# Fitting a Helical Minibinder to 5-Formyltetrahydrofolate Cyclo-Ligase

## The target and its site

The target is 5-formyltetrahydrofolate cyclo-ligase from Lachnospiraceae, an enzyme of folate metabolism that uses ATP to convert 5-formyltetrahydrofolate into 5,10-methenyltetrahydrofolate. The sequence used here may be one domain of it.

Target sequence: MSPGRREELSREMAGLLFSCPLYINAKKVFCYVSFRDEAETFHILEESLRRGKRTAVPKVLGKREMEFYYIQNLDQLTPGTFGIPEPAGPPAEEAVPDEDTLIIMPGAAFDCRGNRLGYGGGYYDTYLSRFPLCRRAALCFPEQLIPSVPAEPSDIPAEIIITGKEIIECLPDCQKIR

The binder is a 66-residue helical minibinder.

Starting binder sequence: GDEDDEEREEVLYRILVIILRYYGDPKSEEEYREKFEKLREKMKKQGLDPYDVLSFYKVFQKMILQ

The site on the target mixes several kinds of surface. Strand residues A108, A109 and L117 give it a small, greasy floor. Around them lie loops: F35, R36, D37 and E38, which combine an aromatic ring with charges; F82; the glycine-rich stretch G118 to G121, which includes Y119; and I146, P147 and P150. E143 and Q144 sit on a helix at the edge.

The binder meets this site with helix 1 and helix 3. On helix 1, V11, I15, I18 and I19 supply hydrophobic contacts, while R14, R21, Y22 and Y23 add polar ones. On helix 3, V53, L54, Y57, Q61 and L65 cover the prolines and the glycine loop.

Structures and outcomes alike are computed, not measured: each effect comes from comparing how well a prediction model rates one interface against another. Each variant below starts from the running best, the most favorable binder so far.

## 1. V11->I/R14->E/Y57->D

All three replacements fall on contact positions. V11 sits against the target's I146, and R14's side chain hydrogen-bonds to the backbone of E143. On helix 3, Y57 covers L117 and its side chain hydrogen-bonds to the backbone of G118 and G120.

V11->I/R14->E/Y57->D in the binder: likely a much poorer binder than the running best, which stays unchanged. The model no longer settles on a trustworthy placement, so new contacts can't be read. One plausible factor is charge: R14->E sets an acid near the target's own acidic E143.

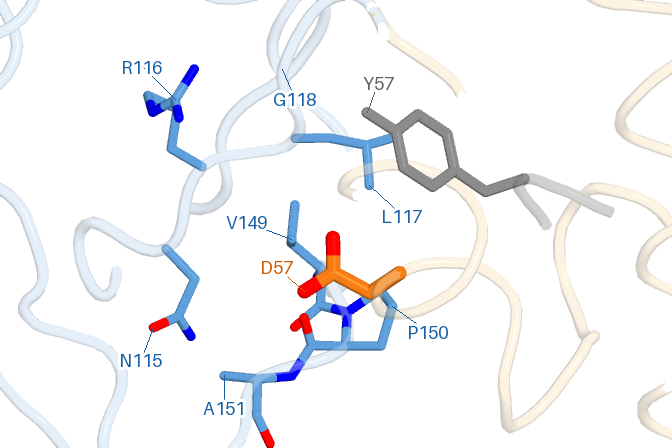
Y57->D laid onto the earlier design's pose, near target residues L117, G118 and P150, with the old side chain in gray, the new one in orange and the target's residues in blue. Throughout, dashed lines are the polar contacts of just the one model drawn; only those that persist from model to model count as bonds in the text.

## 2. R14->A/I18->L/R21->K/Y22->N

These four replacements all lie on helix 1. R14 bonds to the backbone of E143, I18 rests on A108 and Q144, and R21 forms a salt bridge with D37. Y22 touches F35, E38 and Y119, and its backbone hydrogen-bonds to R36.

R14->A/I18->L/R21->K/Y22->N, applied to the starting binder, is predicted to yield a far looser binder of the target. The running best is still the starting design. No dependable docked arrangement emerges. A likely contributor is the lost aromatic ring at position 22, since asparagine is small and polar where the target offers F35 and Y119.

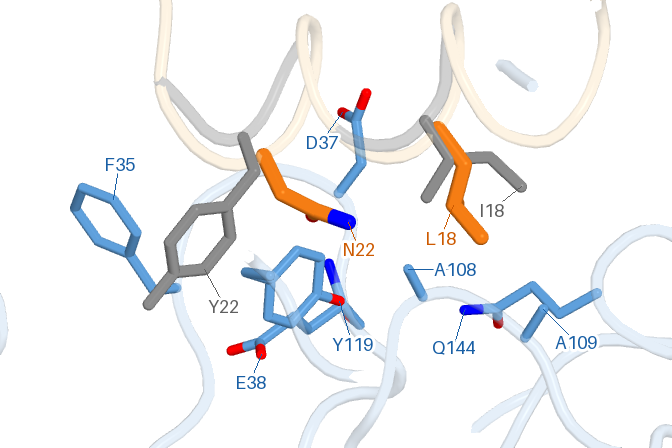
Y22->N and I18->L laid onto the earlier design's pose, near target residues F35, E38, A108, Y119 and Q144.

## 3. I18->V/R21->Y/Y22->K/Y57->A

Here I18 (on A108 and Q144), R21 (paired with D37) and Y22 (among F35, E38 and Y119) change together with Y57, the helix 3 tyrosine at L117 and the glycine loop.

Predicted affinity for the I18->V/R21->Y/Y22->K/Y57->A variant goes down sharply, and the running best is kept. Again the interface can't be placed with confidence. Y57->A probably matters, because alanine has neither the ring nor the hydroxyl of tyrosine, but the other edits can't be cleared.

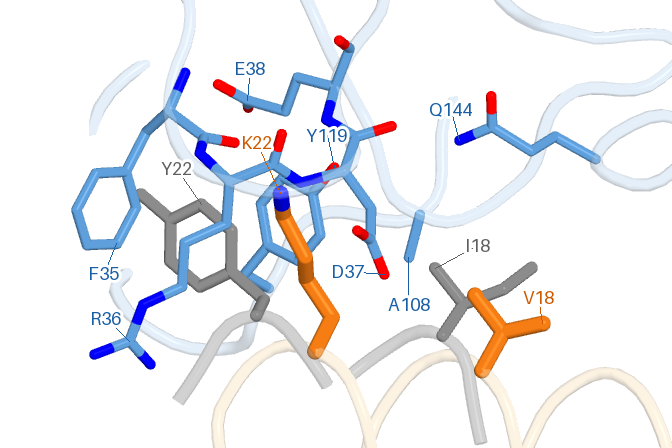
Y22->K and I18->V laid onto the earlier design's pose, near target residues F35, D37, E38, A108 and Y119.

## 4. I15->F/G24->A/L54->M

I15 on helix 1 lies against L117. G24, in the loop after that helix, only grazes R36. L54 on helix 3 covers P150.

I15->F/G24->A/L54->M in the binder: likely a much poorer binder than the running best, so the starting design carries on. The predicted complex loses its definition. All three replacements are hydrophobic or small, so polarity offers no explanation; the bulk of phenylalanine at position 15 is one possibility, but nothing here isolates it.

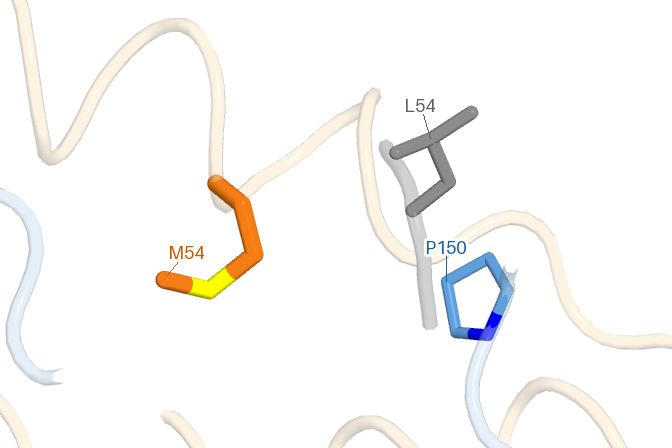
L54->M laid onto the earlier design's pose, near target residue P150.

## 5. R21->N/G24->W/L65->H

R21 holds its salt bridge with D37, G24 makes slight contact with R36, and L65, near the end of helix 3, rests on G120.

R21->N/G24->W/L65->H, applied to this binder, is predicted to yield a far looser binder of the target, leaving the running best in place. No reliable set of contacts replaces the old one. Asparagine carries no charge, so the lost attraction to D37 is a reasonable suspect, alongside the bulky tryptophan and the polar histidine.

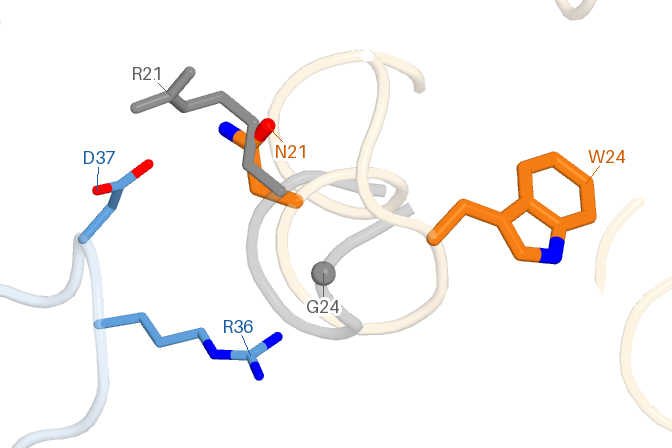
R21->N and G24->W laid onto the earlier design's pose, near target residues R36 and D37.

## 6. Y23->V/G24->Y/Y57->F/L65->K

Y23 rests on Y119, bonds to that residue's backbone through its side chain, and bonds to R36 through its own backbone. G24 lightly touches R36, Y57 serves L117 and the backbone of G118 and G120, and L65 covers G120.

Predicted affinity for the Y23->V/G24->Y/Y57->F/L65->K variant goes down by a large margin, and the running best holds. The model gives no firm docking. Phenylalanine keeps the ring of Y57 but lacks its hydroxyl, so the side-chain hydrogen bonds to the glycine loop can't form; that likely contributes.

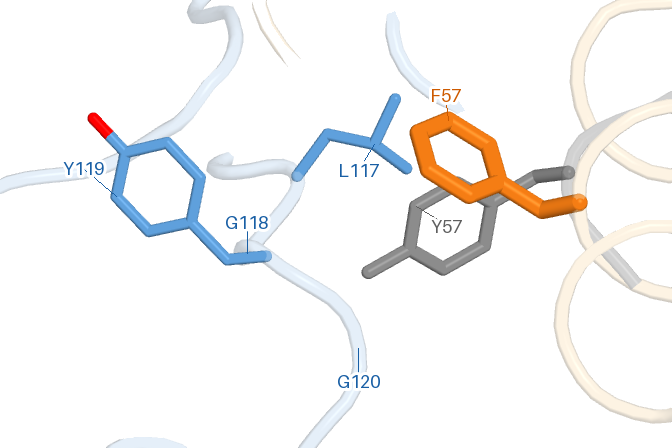
Y57->F laid onto the earlier design's pose, near target residues L117, G118, Y119 and G120.

## 7. V11->I/R14->K/I18->V

V11 sits on I146, R14 bonds to the backbone of E143, and I18 spans A108 and Q144. Each replacement stays close in character to the original.

V11->I/R14->K/I18->V in the binder: likely on par with the running best, which is therefore retained. I11 now reaches P147 as well as I146. K14 has only a faint contact with E143, and V18 keeps A108 but gives up Q144. The likely reason for the small effect is that charge and hydrophobicity are preserved at all three positions.

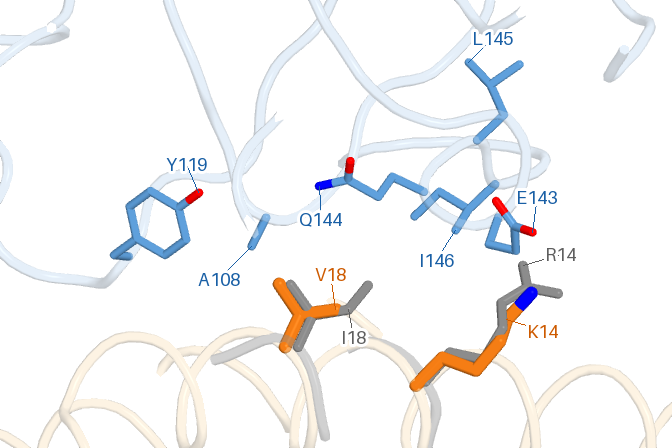
I18->V and R14->K, near target residues A108, E143, Q144 and I146.

## 8. I15->L/R21->K/Y22->V/L65->A

I15 lies on L117, R21 pairs with D37, Y22 touches F35, E38 and Y119, and L65 covers G120.

I15->L/R21->K/Y22->V/L65->A, applied to this binder, is predicted to yield a looser binder of the target, though a confident interface survives. The starting design remains the running best. L15 still meets L117, and K21 stays against D37 without the listed salt bridge. V22 keeps E38, Y119 and the backbone bond to R36 but loses F35, while A65 has no steady contact. Elsewhere, Y23 gains F35 but loses its side-chain bond to the backbone of Y119. Smaller side chains at 22 and 65 probably cover less of the target.

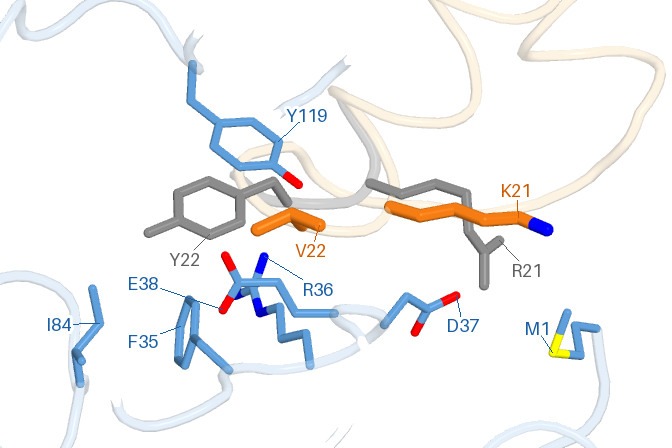
Y22->V and R21->K, near target residues F35, R36, D37, E38 and Y119.

## 9. I18->H/Y22->F/Y57->I

I18 rests on A108 and Q144, Y22 sits among F35, E38 and Y119, and Y57 covers L117 while bonding to the glycine loop.

Predicted affinity for the I18->H/Y22->F/Y57->I variant goes down steeply, so the running best is not replaced. Its contacts can't be assigned with any assurance. Isoleucine at 57 stays hydrophobic but has no hydroxyl and no ring, which may cost the binder its hold on the glycine loop.

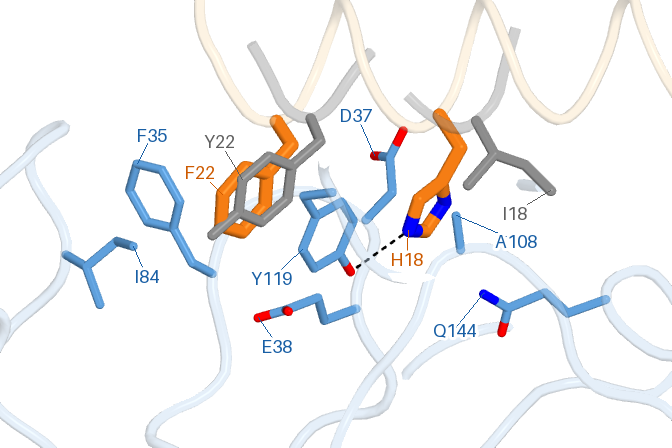
Y22->F and I18->H, near target residues F35, E38, A108, Y119 and Q144.

## 10. V11->F/I19->T/Y23->F

V11 sits on I146, I19 on A108, and Y23 on Y119, where its side chain also bonds to the backbone.

V11->F/I19->T/Y23->F in the binder: likely a much poorer binder than the running best, which remains the starting design. The predicted arrangement is too uncertain to interpret. I19->T puts a polar hydroxyl beside the greasy A108, a plausible cost, though the other two edits may weigh as much.

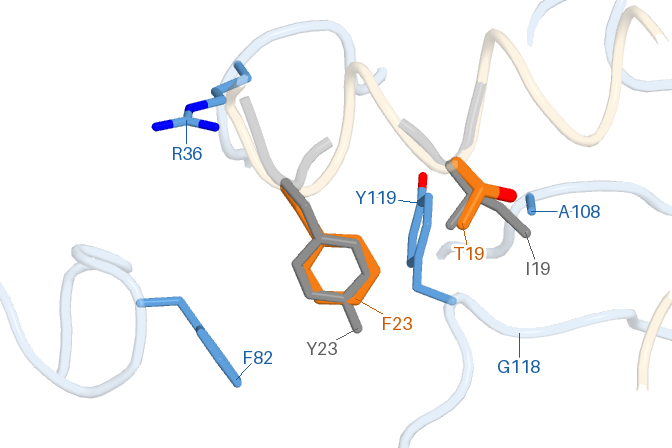
Y23->F and I19->T laid onto the earlier design's pose, near target residues R36, F82, A108 and Y119.

## 11. R21->E/V53->I/L54->I

R21 forms the salt bridge with D37. V53 and L54, neighbors on helix 3, both cover P150.

R21->E/V53->I/L54->I, applied to this binder, is predicted to yield a far looser binder of the target, and the running best stands. No credible pose is recovered. The charge reversal is the likeliest contributor, since glutamate and D37 are both acidic and should repel.

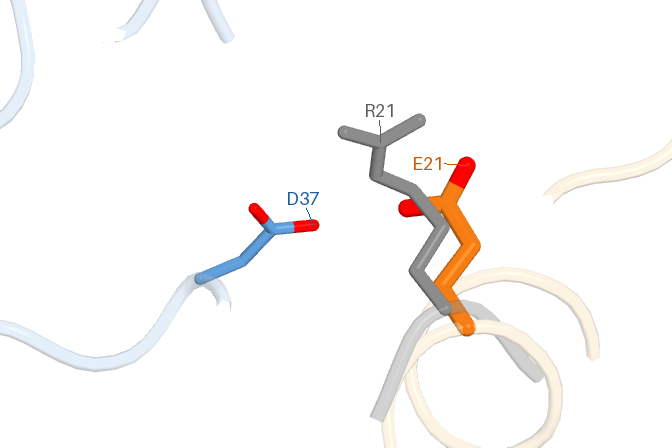
R21->E, near target residue D37.

## 12. R21->M/Y22->H/Y23->F

Three adjacent residues at the end of helix 1 change: R21, paired with D37; Y22, on F35, E38 and Y119; and Y23, on Y119 and its backbone.

Predicted affinity for the R21->M/Y22->H/Y23->F variant goes down, with the interface still well defined. The running best is unchanged. M21 remains against D37, H22 keeps Y119 and the backbone bond to R36 but loses F35 and E38, and F23 keeps Y119 and its backbone bond to R36. A likely reason is lost polar pairing: methionine has no charge for D37, and phenylalanine has no hydroxyl for the backbone of Y119.

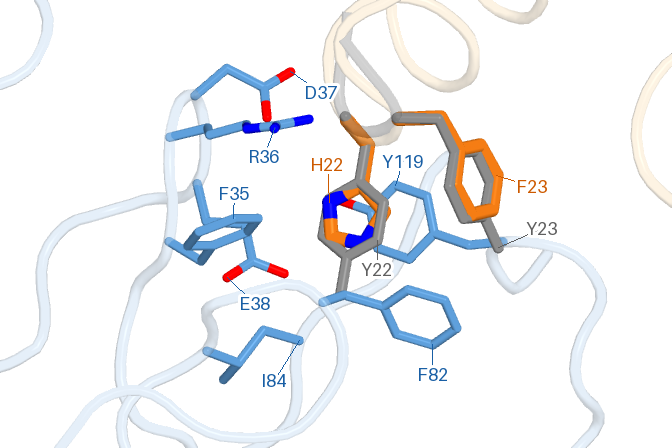
Y22->H and Y23->F, near target residues F35, R36, E38, F82 and Y119.

## 13. D5->Q/V11->I/L48->E

Only V11, on I146, is a contact position here. D5 on helix 1 and L48 in a loop have no steady contact with the target.

D5->Q/V11->I/L48->E in the binder: likely a better binder than the running best, so it becomes the new one. I11 touches both I146 and P147, I15 gains A109, and I18 loses Q144. The larger isoleucine may help by covering more hydrophobic surface, but the same edit was also present in the on-par variant, and the contacts can't say what Q5 and E48 contribute.

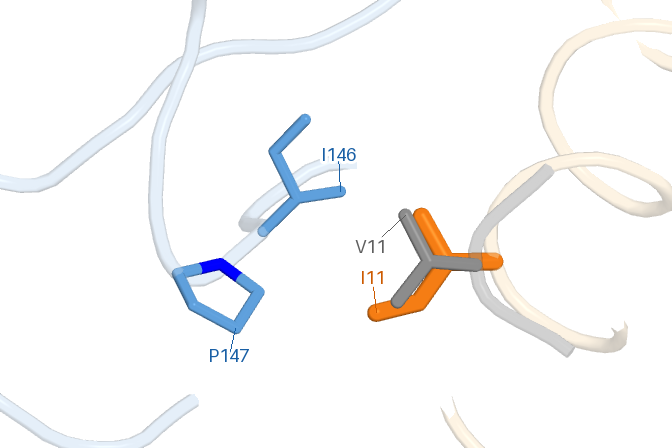
V11->I, near target residues I146 and P147.

## 14. Y22->H/V53->L/L54->A/Q61->I

Working now from the binder with Q5, I11 and E48, this variant changes Y22, which touches F35, E38 and Y119 and bonds to R36 through its backbone. It also changes V53 and L54, both on P150, and Q61, which rests on G120 and bonds to its backbone.

Y22->H/V53->L/L54->A/Q61->I, applied to this binder, is predicted to yield a tighter binder of the target, and all four replacements are carried forward. H22 keeps F35 and Y119 but loses E38 and the backbone bond to R36. L53 and A54 still cover P150, and I61 still covers G120 without the hydrogen bond. I19 drops a contact with Y119. The contacts thin out rather than grow, so they don't explain the gain.

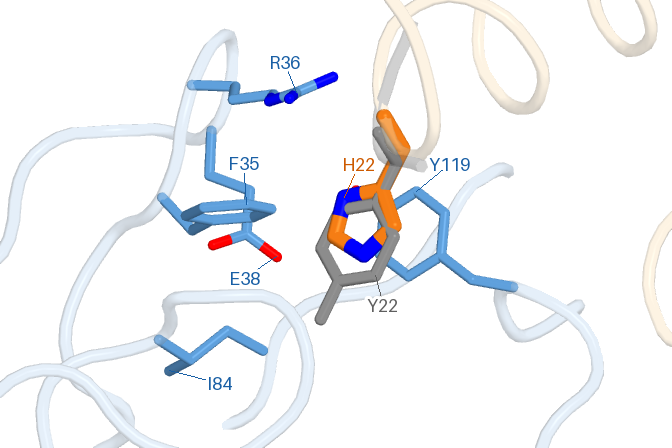
Y22->H, near target residues F35, R36, E38 and Y119.

## 15. I15->L/R21->K/Y57->T/L65->V

I15 now covers A109 and L117, R21 pairs with D37, Y57 covers L117 and G118 and bonds to the backbone of G118 and G120, and L65 rests on G120.

Predicted affinity for the I15->L/R21->K/Y57->T/L65->V variant goes down drastically, and the running best is kept. The binder shifts to a different pose: L15 meets A108 and L117, K21 has no steady contact, T57 lands on E143 and Q144, and V65 only skims P147. Threonine is much smaller than tyrosine and has no ring, which may help to unseat helix 3, but the edits can't be separated.

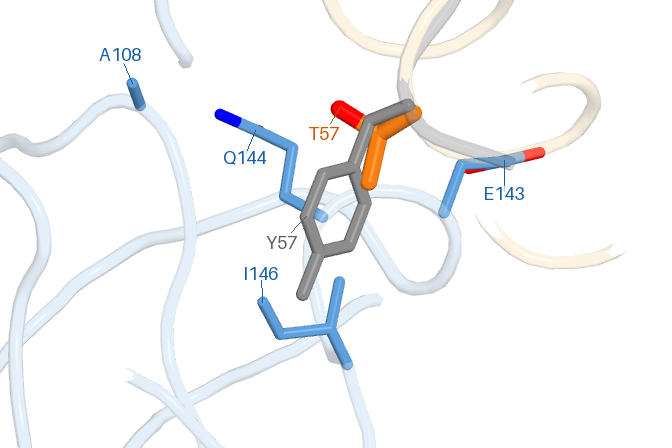
Y57->T with the old binder laid onto the new pose, near target residues A108, E143, Q144 and I146.

## The final design

The overall best is the starting binder with D5->Q, V11->I, L48->E, Y22->H, V53->L, L54->A and Q61->I. It is predicted to bind far better than the start, through a confidently modelled interface.

Final binder sequence: GDEDQEEREEILYRILVIILRHYGDPKSEEEYREKFEKLREKMKKQGEDPYDLASFYKVFIKMILQ

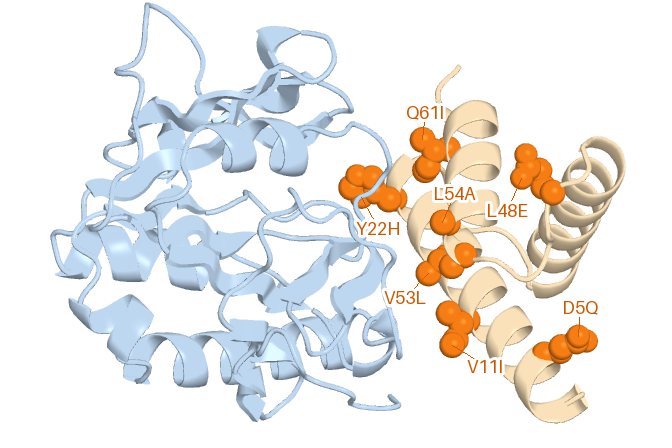
The whole final complex, with the target in pale blue, the binder in pale orange and the side chains that differ from the start as orange spheres.

## What this target wants from a binder

The predictions favor keeping tyrosine at position 57. Aspartate, alanine, phenylalanine, isoleucine and threonine there all appear in variants predicted to be far worse. Each had company, so the case is strong but not isolated. The common thread is that none offers both a ring for L117 and a hydroxyl for the glycine loop.

They also favor arginine at 21, facing D37. Every replacement there, lysine included, comes in a losing variant, and an acid is the choice with the clearest chemical objection. Beside it, Y23 is best left alone: valine and phenylalanine both lose its side-chain bond or the pose itself, again in company. Position 22 is more open. Histidine appears in one losing variant and one winning one, while asparagine, lysine, valine and phenylalanine appear only in losing ones.

Along the rest of helix 1, the floor of A108, A109 and L117 calls for hydrophobic side chains of moderate size. Isoleucine serves at 15, 18 and 19, and valine at 18 is tolerated in one variant. Isoleucine at 11 suits I146 and P147. At 14, a basic residue looks safest near E143.

On helix 3, leucine at 53, alanine at 54 and isoleucine at 61 are favored as a set, with no way to rank them. Leucine at 65 is worth keeping over G120, and so is glycine at 24, where alanine, tryptophan and tyrosine all sit in losing variants.

What to avoid, then, is acid near D37 or E143, polar groups against the hydrophobic floor, and any trade of Y57. These remain predictions, and whether any of these designs binds is still unknown.